User: The target is glycine cleavage system H protein from Protostomia: MTCASLLRSPMNLLLRMSKGHHFNQRITSQRYLSKNSVVNAERRYSEKHEWISLNGEIGTIGISHYAQESLGEIVYCQLPQVGDKYDKGDEVGAVESVKAASEVYTPVSGEIVERNDKAEENPSIINKSCYEKGWLFKLKLTDHNELQKLMSESAYQEFLKRQSHD

The starting design is a 65-residue minibinder: DEEKKKKAEKRLIDELERNLKQVQRAIEKAEEDGFTEKSLEEVPAVVPMAVKSMLKAIKKYLAEQ

Computed backbone of the complex, before any changes:
């Protein structure tokens, strides 16, 4: 039993919880952290109402405010497994309310690196916080050029206006 | 090879358990809320999707063998 073994196990857990704790404390100290999020946090959107926010090689994916509002209160979500690989446009999961079900498609190609267990545990968090706490999965992008084909916030809002006439 | 098979079995078991937990939580919520129309509606919304997801996980596991 070496000191390195002990230092890795409990210290690494505390550091990971500390990072998650800083995220939870972000609301209280948002002005201290907002400039970091502004640099990396701009969301891009697909026509299927998924969003992606990029941090380095890792993209966080969820569904848009429009999508969760259209579904109503979500009671079930099926999330992809860590390690699975997908191509852009592949079905990776589903969200369901008592009113409707919707497949979730990945807006970009990549390998799943994290799933949001809190959304699986309490799916209504997707309704309450679709862009923050209600993300669905994270993936490591395999083709960053695919981001250029996604809509900016303003393009997405314009897309929604055209879609509502149909 | 044997370690790969064990990991695939573990992944299948984990996915089955995750779906069963979602069903269990939907039922527990209905009990806690007193079987209201809203909470009872959630059970038939959750159960078919959980079953579909578990069947998909089983098929994927078998295809990988």
């Amino acid at each position: 039993m070496t000191c390195a073994s002990l230092l890795r196990s409990p210290m690494n857990l505390l550091l990971r919880m500390s990072k998650g704790h800083h995220f939870n404390q972000r609301i209280t100290s948002q002005r201290y952290l907002s400039k970091n999020s502004v640099v990396n946090a701009e969301r891009r959107y697909s026509e299927k109402h998924e969003w992606i926010s990029l941090n380095g090689e890792i993209g966080t994916i969820g569904i848009s405010h429009y999508a969760q509002e259209s579904l109503g209160e979500i009671v079930y979500c099926q999330l992809p497994q860590v390690g699975d690989k997908y191509d852009k446009g592949d079905e990776v999961g589903a969200v369901e309310s008592v009113k409707a079900a919707s497949e979730v498609y990945t807006p970009v190609s990549g390998e799943i690196v994290e799933r949001n267990d809190k959304a699986e545990e309490n799916p209504s968090i997707i309704n309450k916080s679709c862009y923050e706490k209600g993300w669905l999965f994270k993936l490591k992008l395999t083709d960053h050029n695919e981001l250029q084909k996604l809509m900016s916030e303003s393009a997405y809002q314009e897309f929604l206006k055209r879609q509502s006439h149909d | 090879d044997e370690e790969k098979k064990k990991k695939a079995e573990k992944r299948l078991i984990d996915e089955l358990e995750r779906n069963l937990k979602q069903v269990q939580r939907a039922i527990e919520k209905a009990e806690e809320d007193g079987f209201t129309e809203k909470s009872l509606e959630e059970v038939p919304a959750v159960v078919p999707m959980a079953v579909k997801s578990m069947l998909k996980a089983i098929k994927k596991y078998l295809a990988e063998q």

Where do they meet?

Reply: Two binder helices lie against the target's strands and adjoining loops. Helix 1 makes largely polar contacts, including with target Tyr76, Gln81, Asp84 and Glu120. Helix 2 covers a hydrophobic patch formed by target Val75, Tyr76 and Val98, bordered by Glu73 and Glu96. All structures and outcomes here are computed, with nothing measured at the bench.

User: With the starting design as the baseline, what does Val46Thr do?

Reply: Val46, on binder helix 2, rests against target Val75 and Tyr76. The replacement underperforms in silico. No reliable pose emerges, but threonine has nearly valine's shape, so the likely cost is a hydroxyl in a hydrophobic contact.

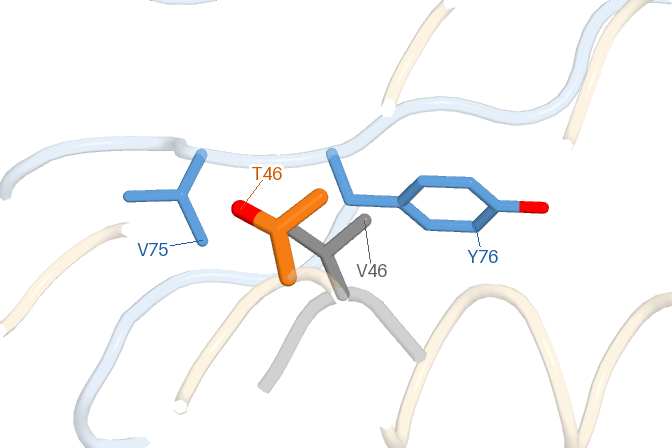
Val46Thr is shown near target Val75 and Tyr76, with the old side chain gray, the new one orange and target residues blue. These views use one predicted model apiece and draw its polar contacts as dashes; the description keeps to bonds found in a majority of the models.

User: What about Lys60Gln?

Reply: Binder Lys60, late in helix 2, only grazes target Asp84. The modelled interaction gets weaker. The variant's placement is uncertain, though losing a positive charge near that aspartate may matter even without close contact.

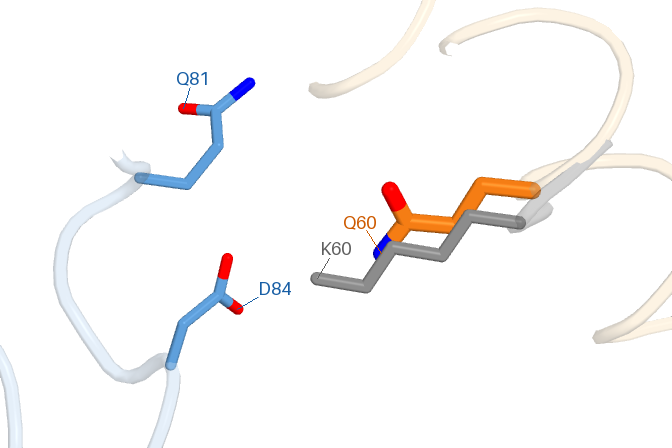
Lys60Gln appears with target Gln81 and Asp84.

User: And Lys38Val?

Reply: Lys38, early in binder helix 2, forms a salt bridge with target Glu73. This variant underperforms the baseline in silico and cannot be placed with confidence. Valine has no charge to pair with the glutamate, a plausible cause.

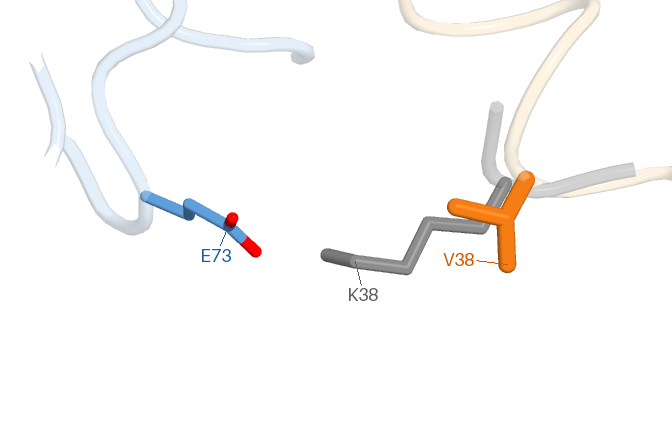
Lys38Val is drawn beside target Glu73.

User: How do Gln22Tyr and Met49Val fare together?

Reply: Gln22, on binder helix 1, touches target Tyr76 and Glu120 and hydrogen-bonds to the Cys77 backbone. Binder Met49, on helix 2, lies against target Tyr76 and Glu96. The pair weakens the modelled interaction and leaves the pose unresolved. Tyrosine may lose the backbone bond, or valine may lack methionine's reach; this round cannot separate them.

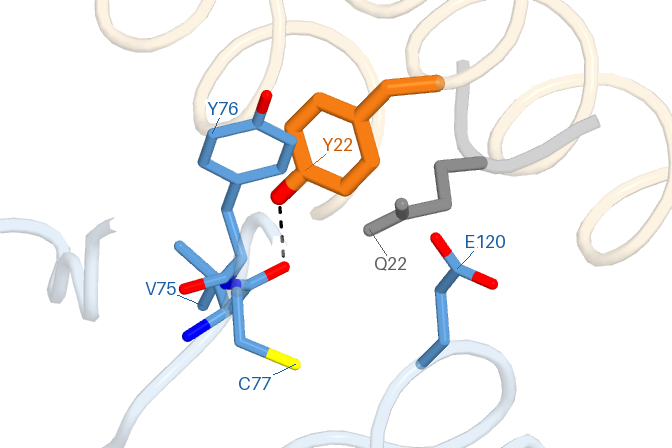
Gln22Tyr is shown among target Val75, Tyr76, Cys77 and Glu120.

User: What happens with Glu15Leu and Val46Met?

Reply: Binder Glu15, on helix 1, brushes target Leu79 and Gln81, while binder Val46 sits on target Val75 and Tyr76. In silico, the combination underperforms. There is no dependable pose to inspect, and either the lost polar group or the longer chain at position 46 could be responsible.

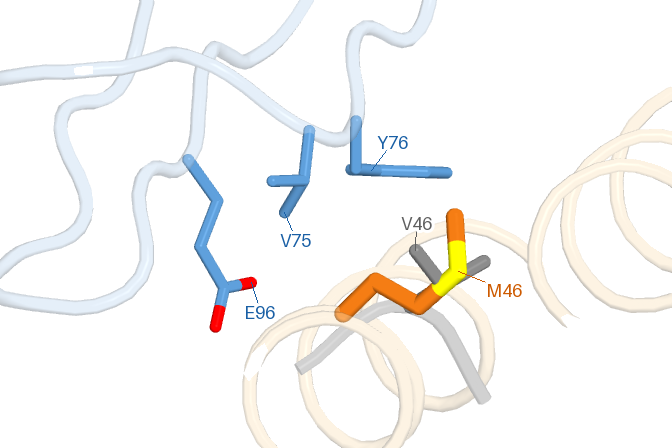
Val46Met appears with target Val75, Tyr76 and Glu96.

User: And Val46Phe with Met49Glu?

Reply: Both original binder residues touch target Tyr76, with position 46 also meeting target Val75 and position 49 target Glu96. The modelled interaction weakens, and no trustworthy pose results. Phenylalanine might crowd the patch, and glutamate might repel target Glu96.

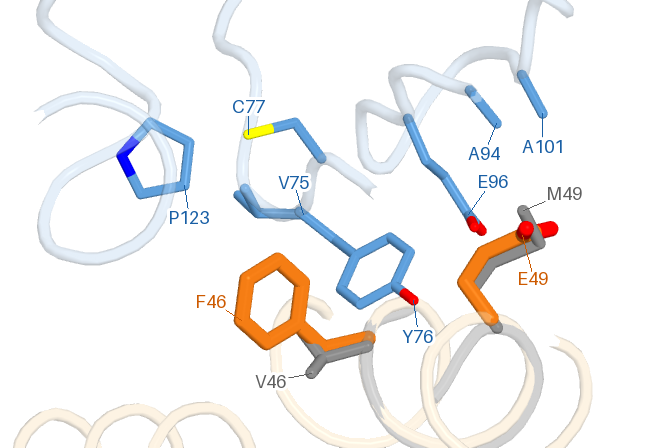
Val46Phe and Met49Glu are overlaid on the baseline's pose, near target Val75, Tyr76, Ala94 and Glu96.

User: What do Glu42Asn and Ala50Ser do?

Reply: On binder helix 2, Glu42 leans on target Val75 near the like-charged Glu73, and binder Ala50 scarcely reaches target Tyr76. Together the replacements underperform in silico. Removing a repulsion might be expected to help, and with the pose uncertain, contacts do not explain the result.

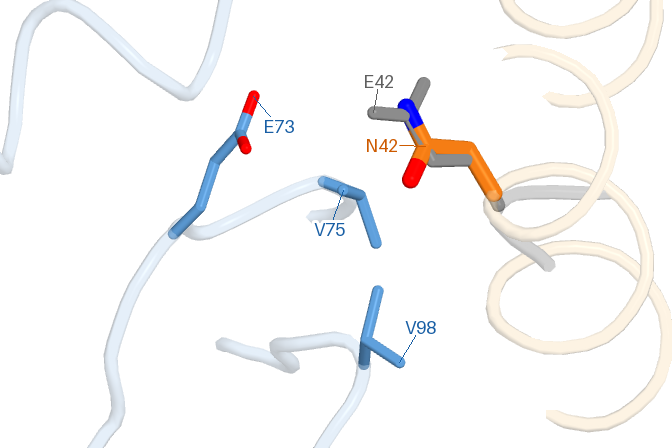
Glu42Asn is drawn with target Glu73, Val75 and Val98.

User: What about Met49Ser alone?

Reply: Binder Met49 spans target Tyr76 and Glu96. With serine, the modelled interaction is weaker. The binder has no settled placement, but a short polar side chain probably cannot cover the tyrosine ring as methionine does. The starting design remains the baseline.

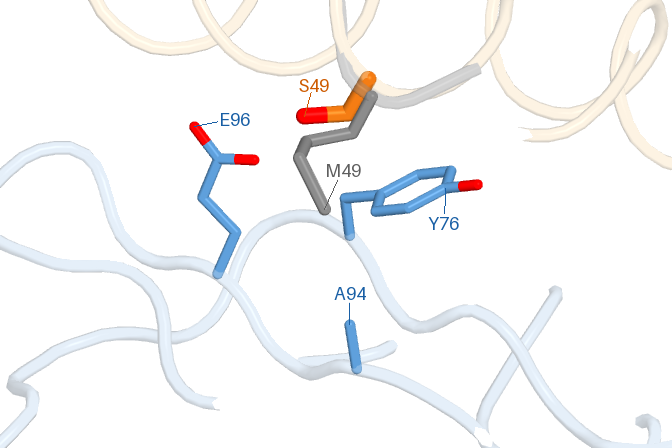
Met49Ser is overlaid on the baseline's pose, beside target Tyr76, Ala94 and Glu96.

User: How about Ala45Val with Ser53Trp?

Reply: Both sit on binder helix 2, where Ala45 touches target Val98 and Ser53 only skims target Tyr76 and Gln78. This pair outperforms the baseline in silico by a wide margin, and both replacements are carried forward.

Val45 now contacts target Val75, Glu96 and Val98, while Trp53 spreads across target Tyr76, Gln78, Glu91, Gly93 and Ala94. Binder Lys38 loses its salt bridge to target Glu73. The target's small glycine and alanine probably leave room for a broad ring, and valine adds hydrophobic coverage, but neither replacement can be credited alone.

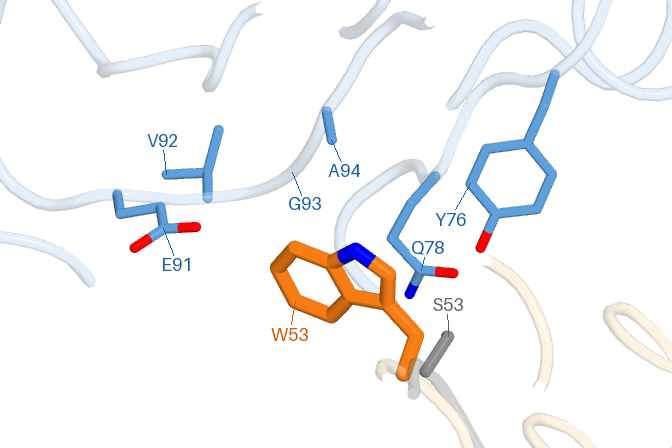
Ser53Trp is shown with target Tyr76, Gln78, Glu91, Gly93 and Ala94.

User: From that baseline, what does Trp53Asp do?

Reply: Binder Trp53 covers the target strands around Tyr76, Gln78, Glu91, Gly93 and Ala94. The modelled interaction becomes far weaker, with no reliable pose. Since binder Val45 is still present, the ring appears important in itself, although aspartate may also be repelled by target Glu91.

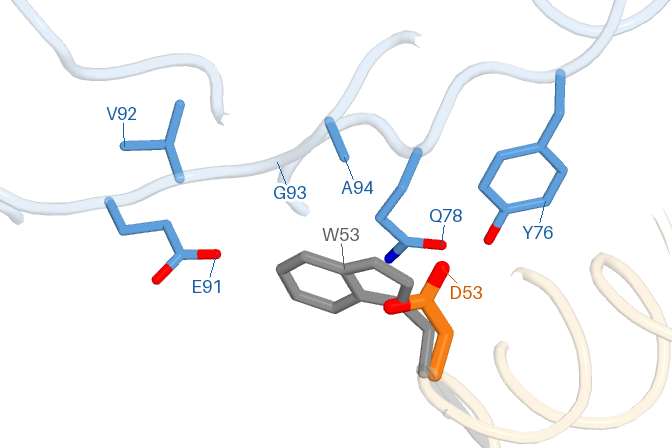
Trp53Asp is overlaid on the baseline's pose, near target Tyr76, Gln78, Glu91, Gly93 and Ala94.

User: And Gln22Lys?

Reply: Binder Gln22 lies against target Tyr76 and Glu120 and bonds to the Cys77 backbone. The modelled interaction gets much stronger, so Lys22 joins the baseline.

Lysine keeps those contacts and adds a hydrogen bond to target Gln78 and a salt bridge with Glu120. Its flexible stem and charged tip seem suited to a site with both a ring and an acid. Elsewhere, binder Met49 gains a backbone hydrogen bond with target Tyr76, while binder Arg18 and Trp53 stop packing against target Glu120 and Glu91, respectively.

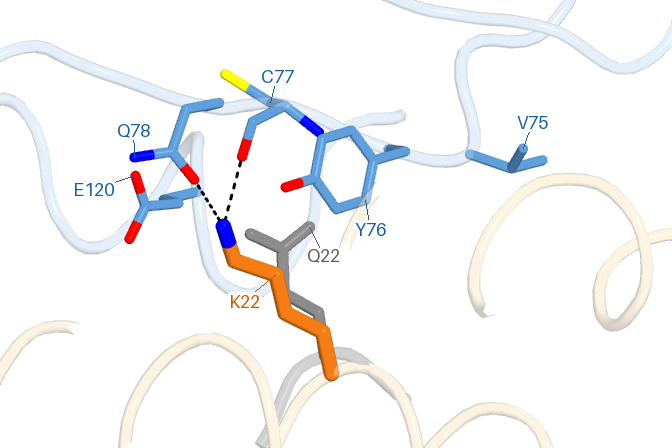
Gln22Lys appears among target Tyr76, Cys77, Gln78 and Glu120.

User: What does Val45Met do?

Reply: In this baseline, binder Val45 nestles against target Val75, Glu96, Ser97 and Val98. Methionine underperforms badly in silico. It retains target Glu96 and Val98 but loses Val75 and Ser97, suggesting that a compact, branched shape fits better than a long one. New hydrogen bonds from binder Asp14 to target Gln81 and binder Arg18 to the target Leu79 backbone do not compensate.

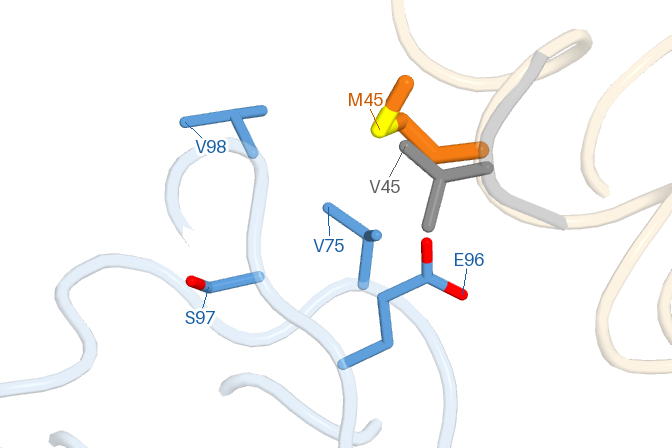
Val45Met is drawn with target Val75, Glu96, Ser97 and Val98.

User: What about Pro48Arg?

Reply: Pro48, on binder helix 2, has no consistent contact with the target. The replacement outperforms in silico and is kept in the baseline.

Arg48 forms a salt bridge with target Glu96, and binder Lys38 regains its bridge to target Glu73. Target Tyr76 loses its packing with binder Val46 and its backbone hydrogen bond with binder Met49. The added charge pairing probably helps, and removing proline, which cannot donate a backbone hydrogen bond, may also steady the helix.

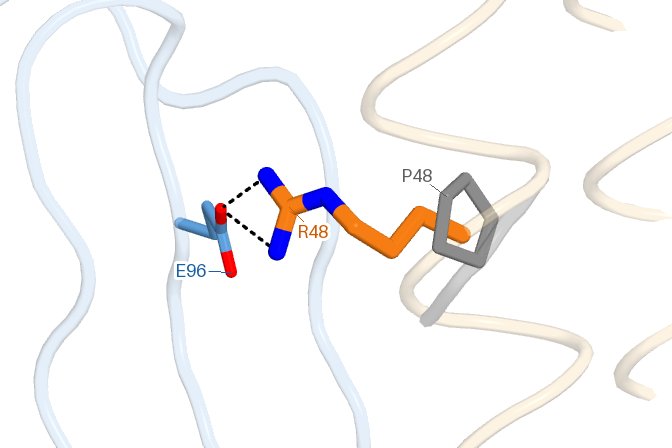
Pro48Arg is shown beside target Glu96.

User: How does Arg18Met fare?

Reply: Arg18, on binder helix 1, bridges to target Glu120 while resting against the like-charged target Arg115. The modelled interaction gets weaker. Methionine still touches Arg115 but forms no salt bridge, and binder Arg11 loses packing and a hydrogen bond with target Gln81. The bridge seems worth more than relief from the repulsion.

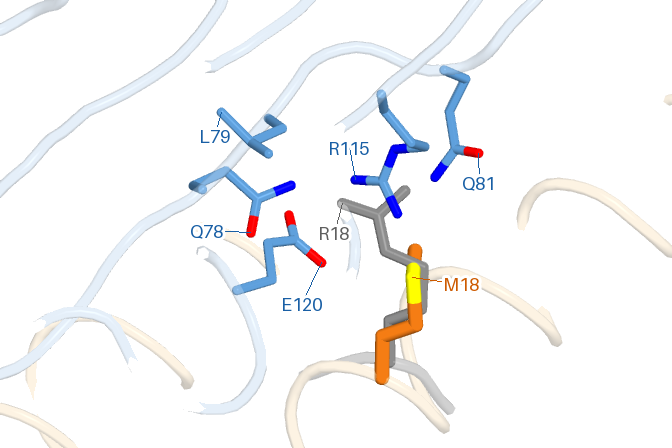
Arg18Met appears with target Gln81, Arg115 and Glu120.

User: And Ala50Trp?

Reply: Binder Ala50 makes only glancing contact with target Tyr76. In silico, this variant greatly underperforms the baseline. Tryptophan itself still hardly meets the tyrosine, and binder Asn19 loses its hydrogen bonds to target Tyr76 and Gln78. Binder Val46 regains target Tyr76 and binder Lys52 pairs with target Glu103, but the bulk probably disturbs the polar contacts without finding a surface to cover.

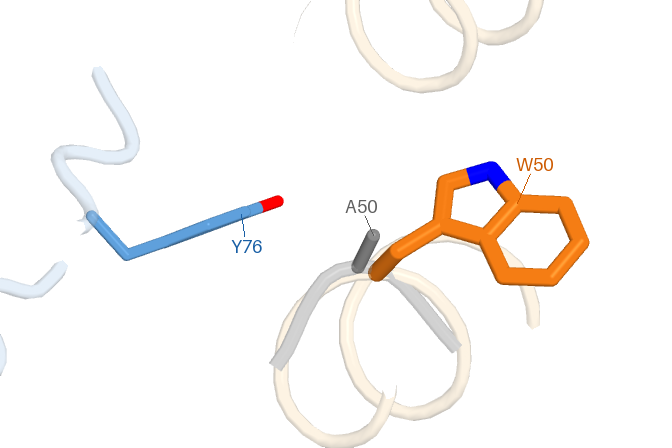
Ala50Trp is drawn next to target Tyr76.

User: What does Val46Phe do on its own?

Reply: Binder Val46 now touches just target Val75. The replacement makes the modelled interaction much weaker. Phenylalanine reaches both target Val75 and Tyr76, but binder Trp53 loses that tyrosine. Binder Asn19 also loses its bond to target Gln78, and binder Arg25 its contact with target Glu121. Despite a new bridge from binder Lys52 to target Glu91, the ring seems to displace more useful contacts than it makes.

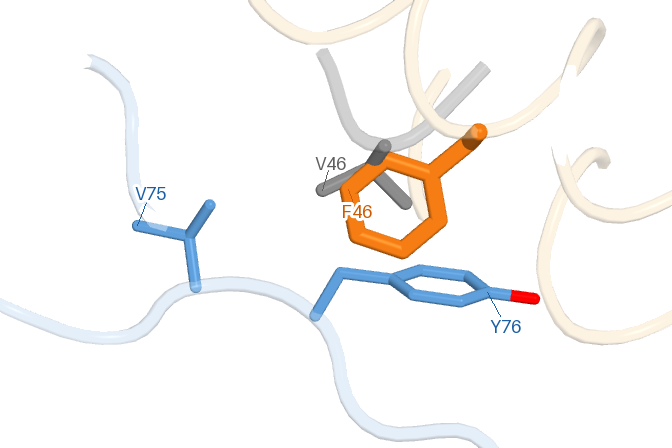
Val46Phe is shown with target Val75 and Tyr76.

User: What happens with Asn19Tyr?

Reply: Asn19, on binder helix 1, hydrogen-bonds to target Tyr76 and Gln78. Tyrosine underperforms in silico by a large margin. It bonds to and lies against Gln78 but loses the Tyr76 bond. Although binder Val46 regains target Tyr76, hydrogen bonds disappear between binder Arg11 and target Gln81 and Val82, and between binder Glu15 and target Gln78. The small amide likely lets this stretch of helix sit closer.

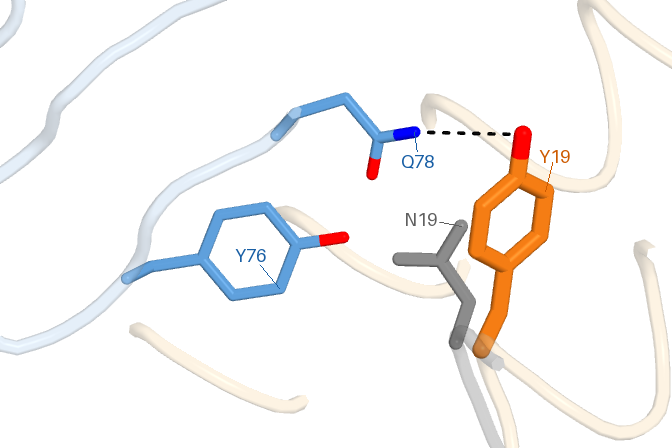
Asn19Tyr appears beside target Tyr76 and Gln78.

User: How about Glu41Leu?

Reply: Glu41, on binder helix 2, rests on target Val98. The modelled interaction is essentially unchanged, so the baseline keeps glutamate. Leucine makes the same contact, which suggests that it depends on side-chain carbons more than on charge.

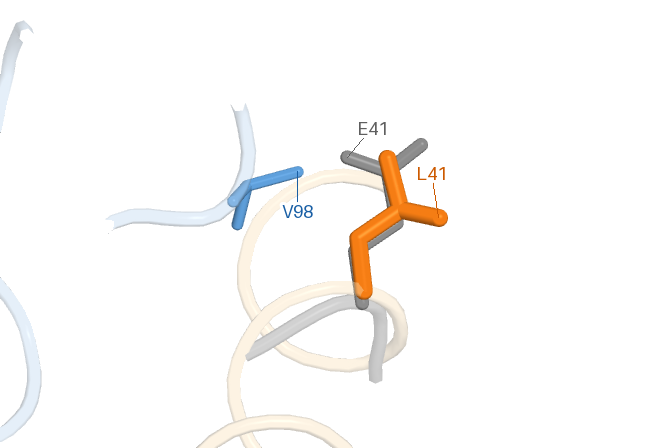
Glu41Leu is drawn beside target Val98.

User: And Lys22Arg?

Reply: Binder Lys22 touches target Tyr76, bonds to Gln78 and the Cys77 backbone, and pairs with Glu120. With arginine, the modelled interaction gets far weaker. Arginine keeps these contacts and adds a hydrogen bond to target Tyr76, so its own contacts do not explain the drop. Its broader tip may shift the binder, whose Asn19 loses its bond to target Gln78 and whose Lys60 loses a bridge to target Asp84.

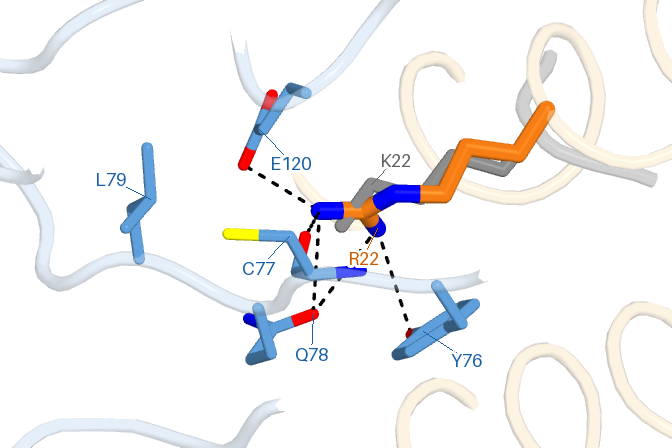
Lys22Arg is shown among target Tyr76, Cys77, Gln78 and Glu120.

User: Which design comes out best overall?

Reply: It carries Gln22Lys, Ala45Val, Pro48Arg and Ser53Trp, far outperforms the start in silico, and has a confidently predicted interface.

Its sequence is: DEEKKKKAEKRLIDELERNLKKVQRAIEKAEEDGFTEKSLEEVPVVVRMAVKWMLKAIKKYLAEQ

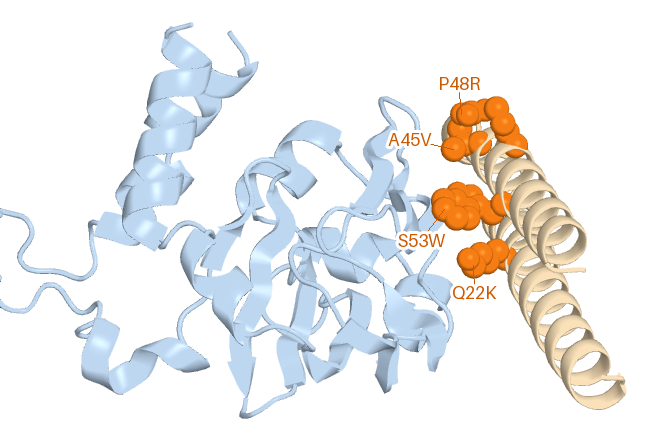
The whole complex shows the target in pale blue and the binder in pale orange, with side chains that differ from the start as orange spheres.

User: What does this target want from a binder?

Reply: On binder helix 2, the predictions favor hydrophobic side chains sized to their sites: a broad ring at 53 over target Tyr76, Gly93 and Ala94, compact valines at 45 and 46 against target Val75, and methionine at 49 along target Tyr76. On helix 1, they favor lysine at 22 and asparagine at 19, bonding to the target strand from Tyr76 to Gln78.

Around that core, they favor positive charges facing acids: binder Arg18 and Lys22 with target Glu120, binder Lys38 with target Glu73, binder Arg48 with target Glu96, and binder Lys60 with target Asp84. Binder position 41 tolerates either glutamate or leucine.

The predictions argue against removing those positive charges, putting small polar residues at binder positions 46, 49 or 53, or adding bulk at 19, 45, 46 or 50. Even arginine for lysine at 22 is disfavored, so a new contact should be weighed against what is lost elsewhere on the interface.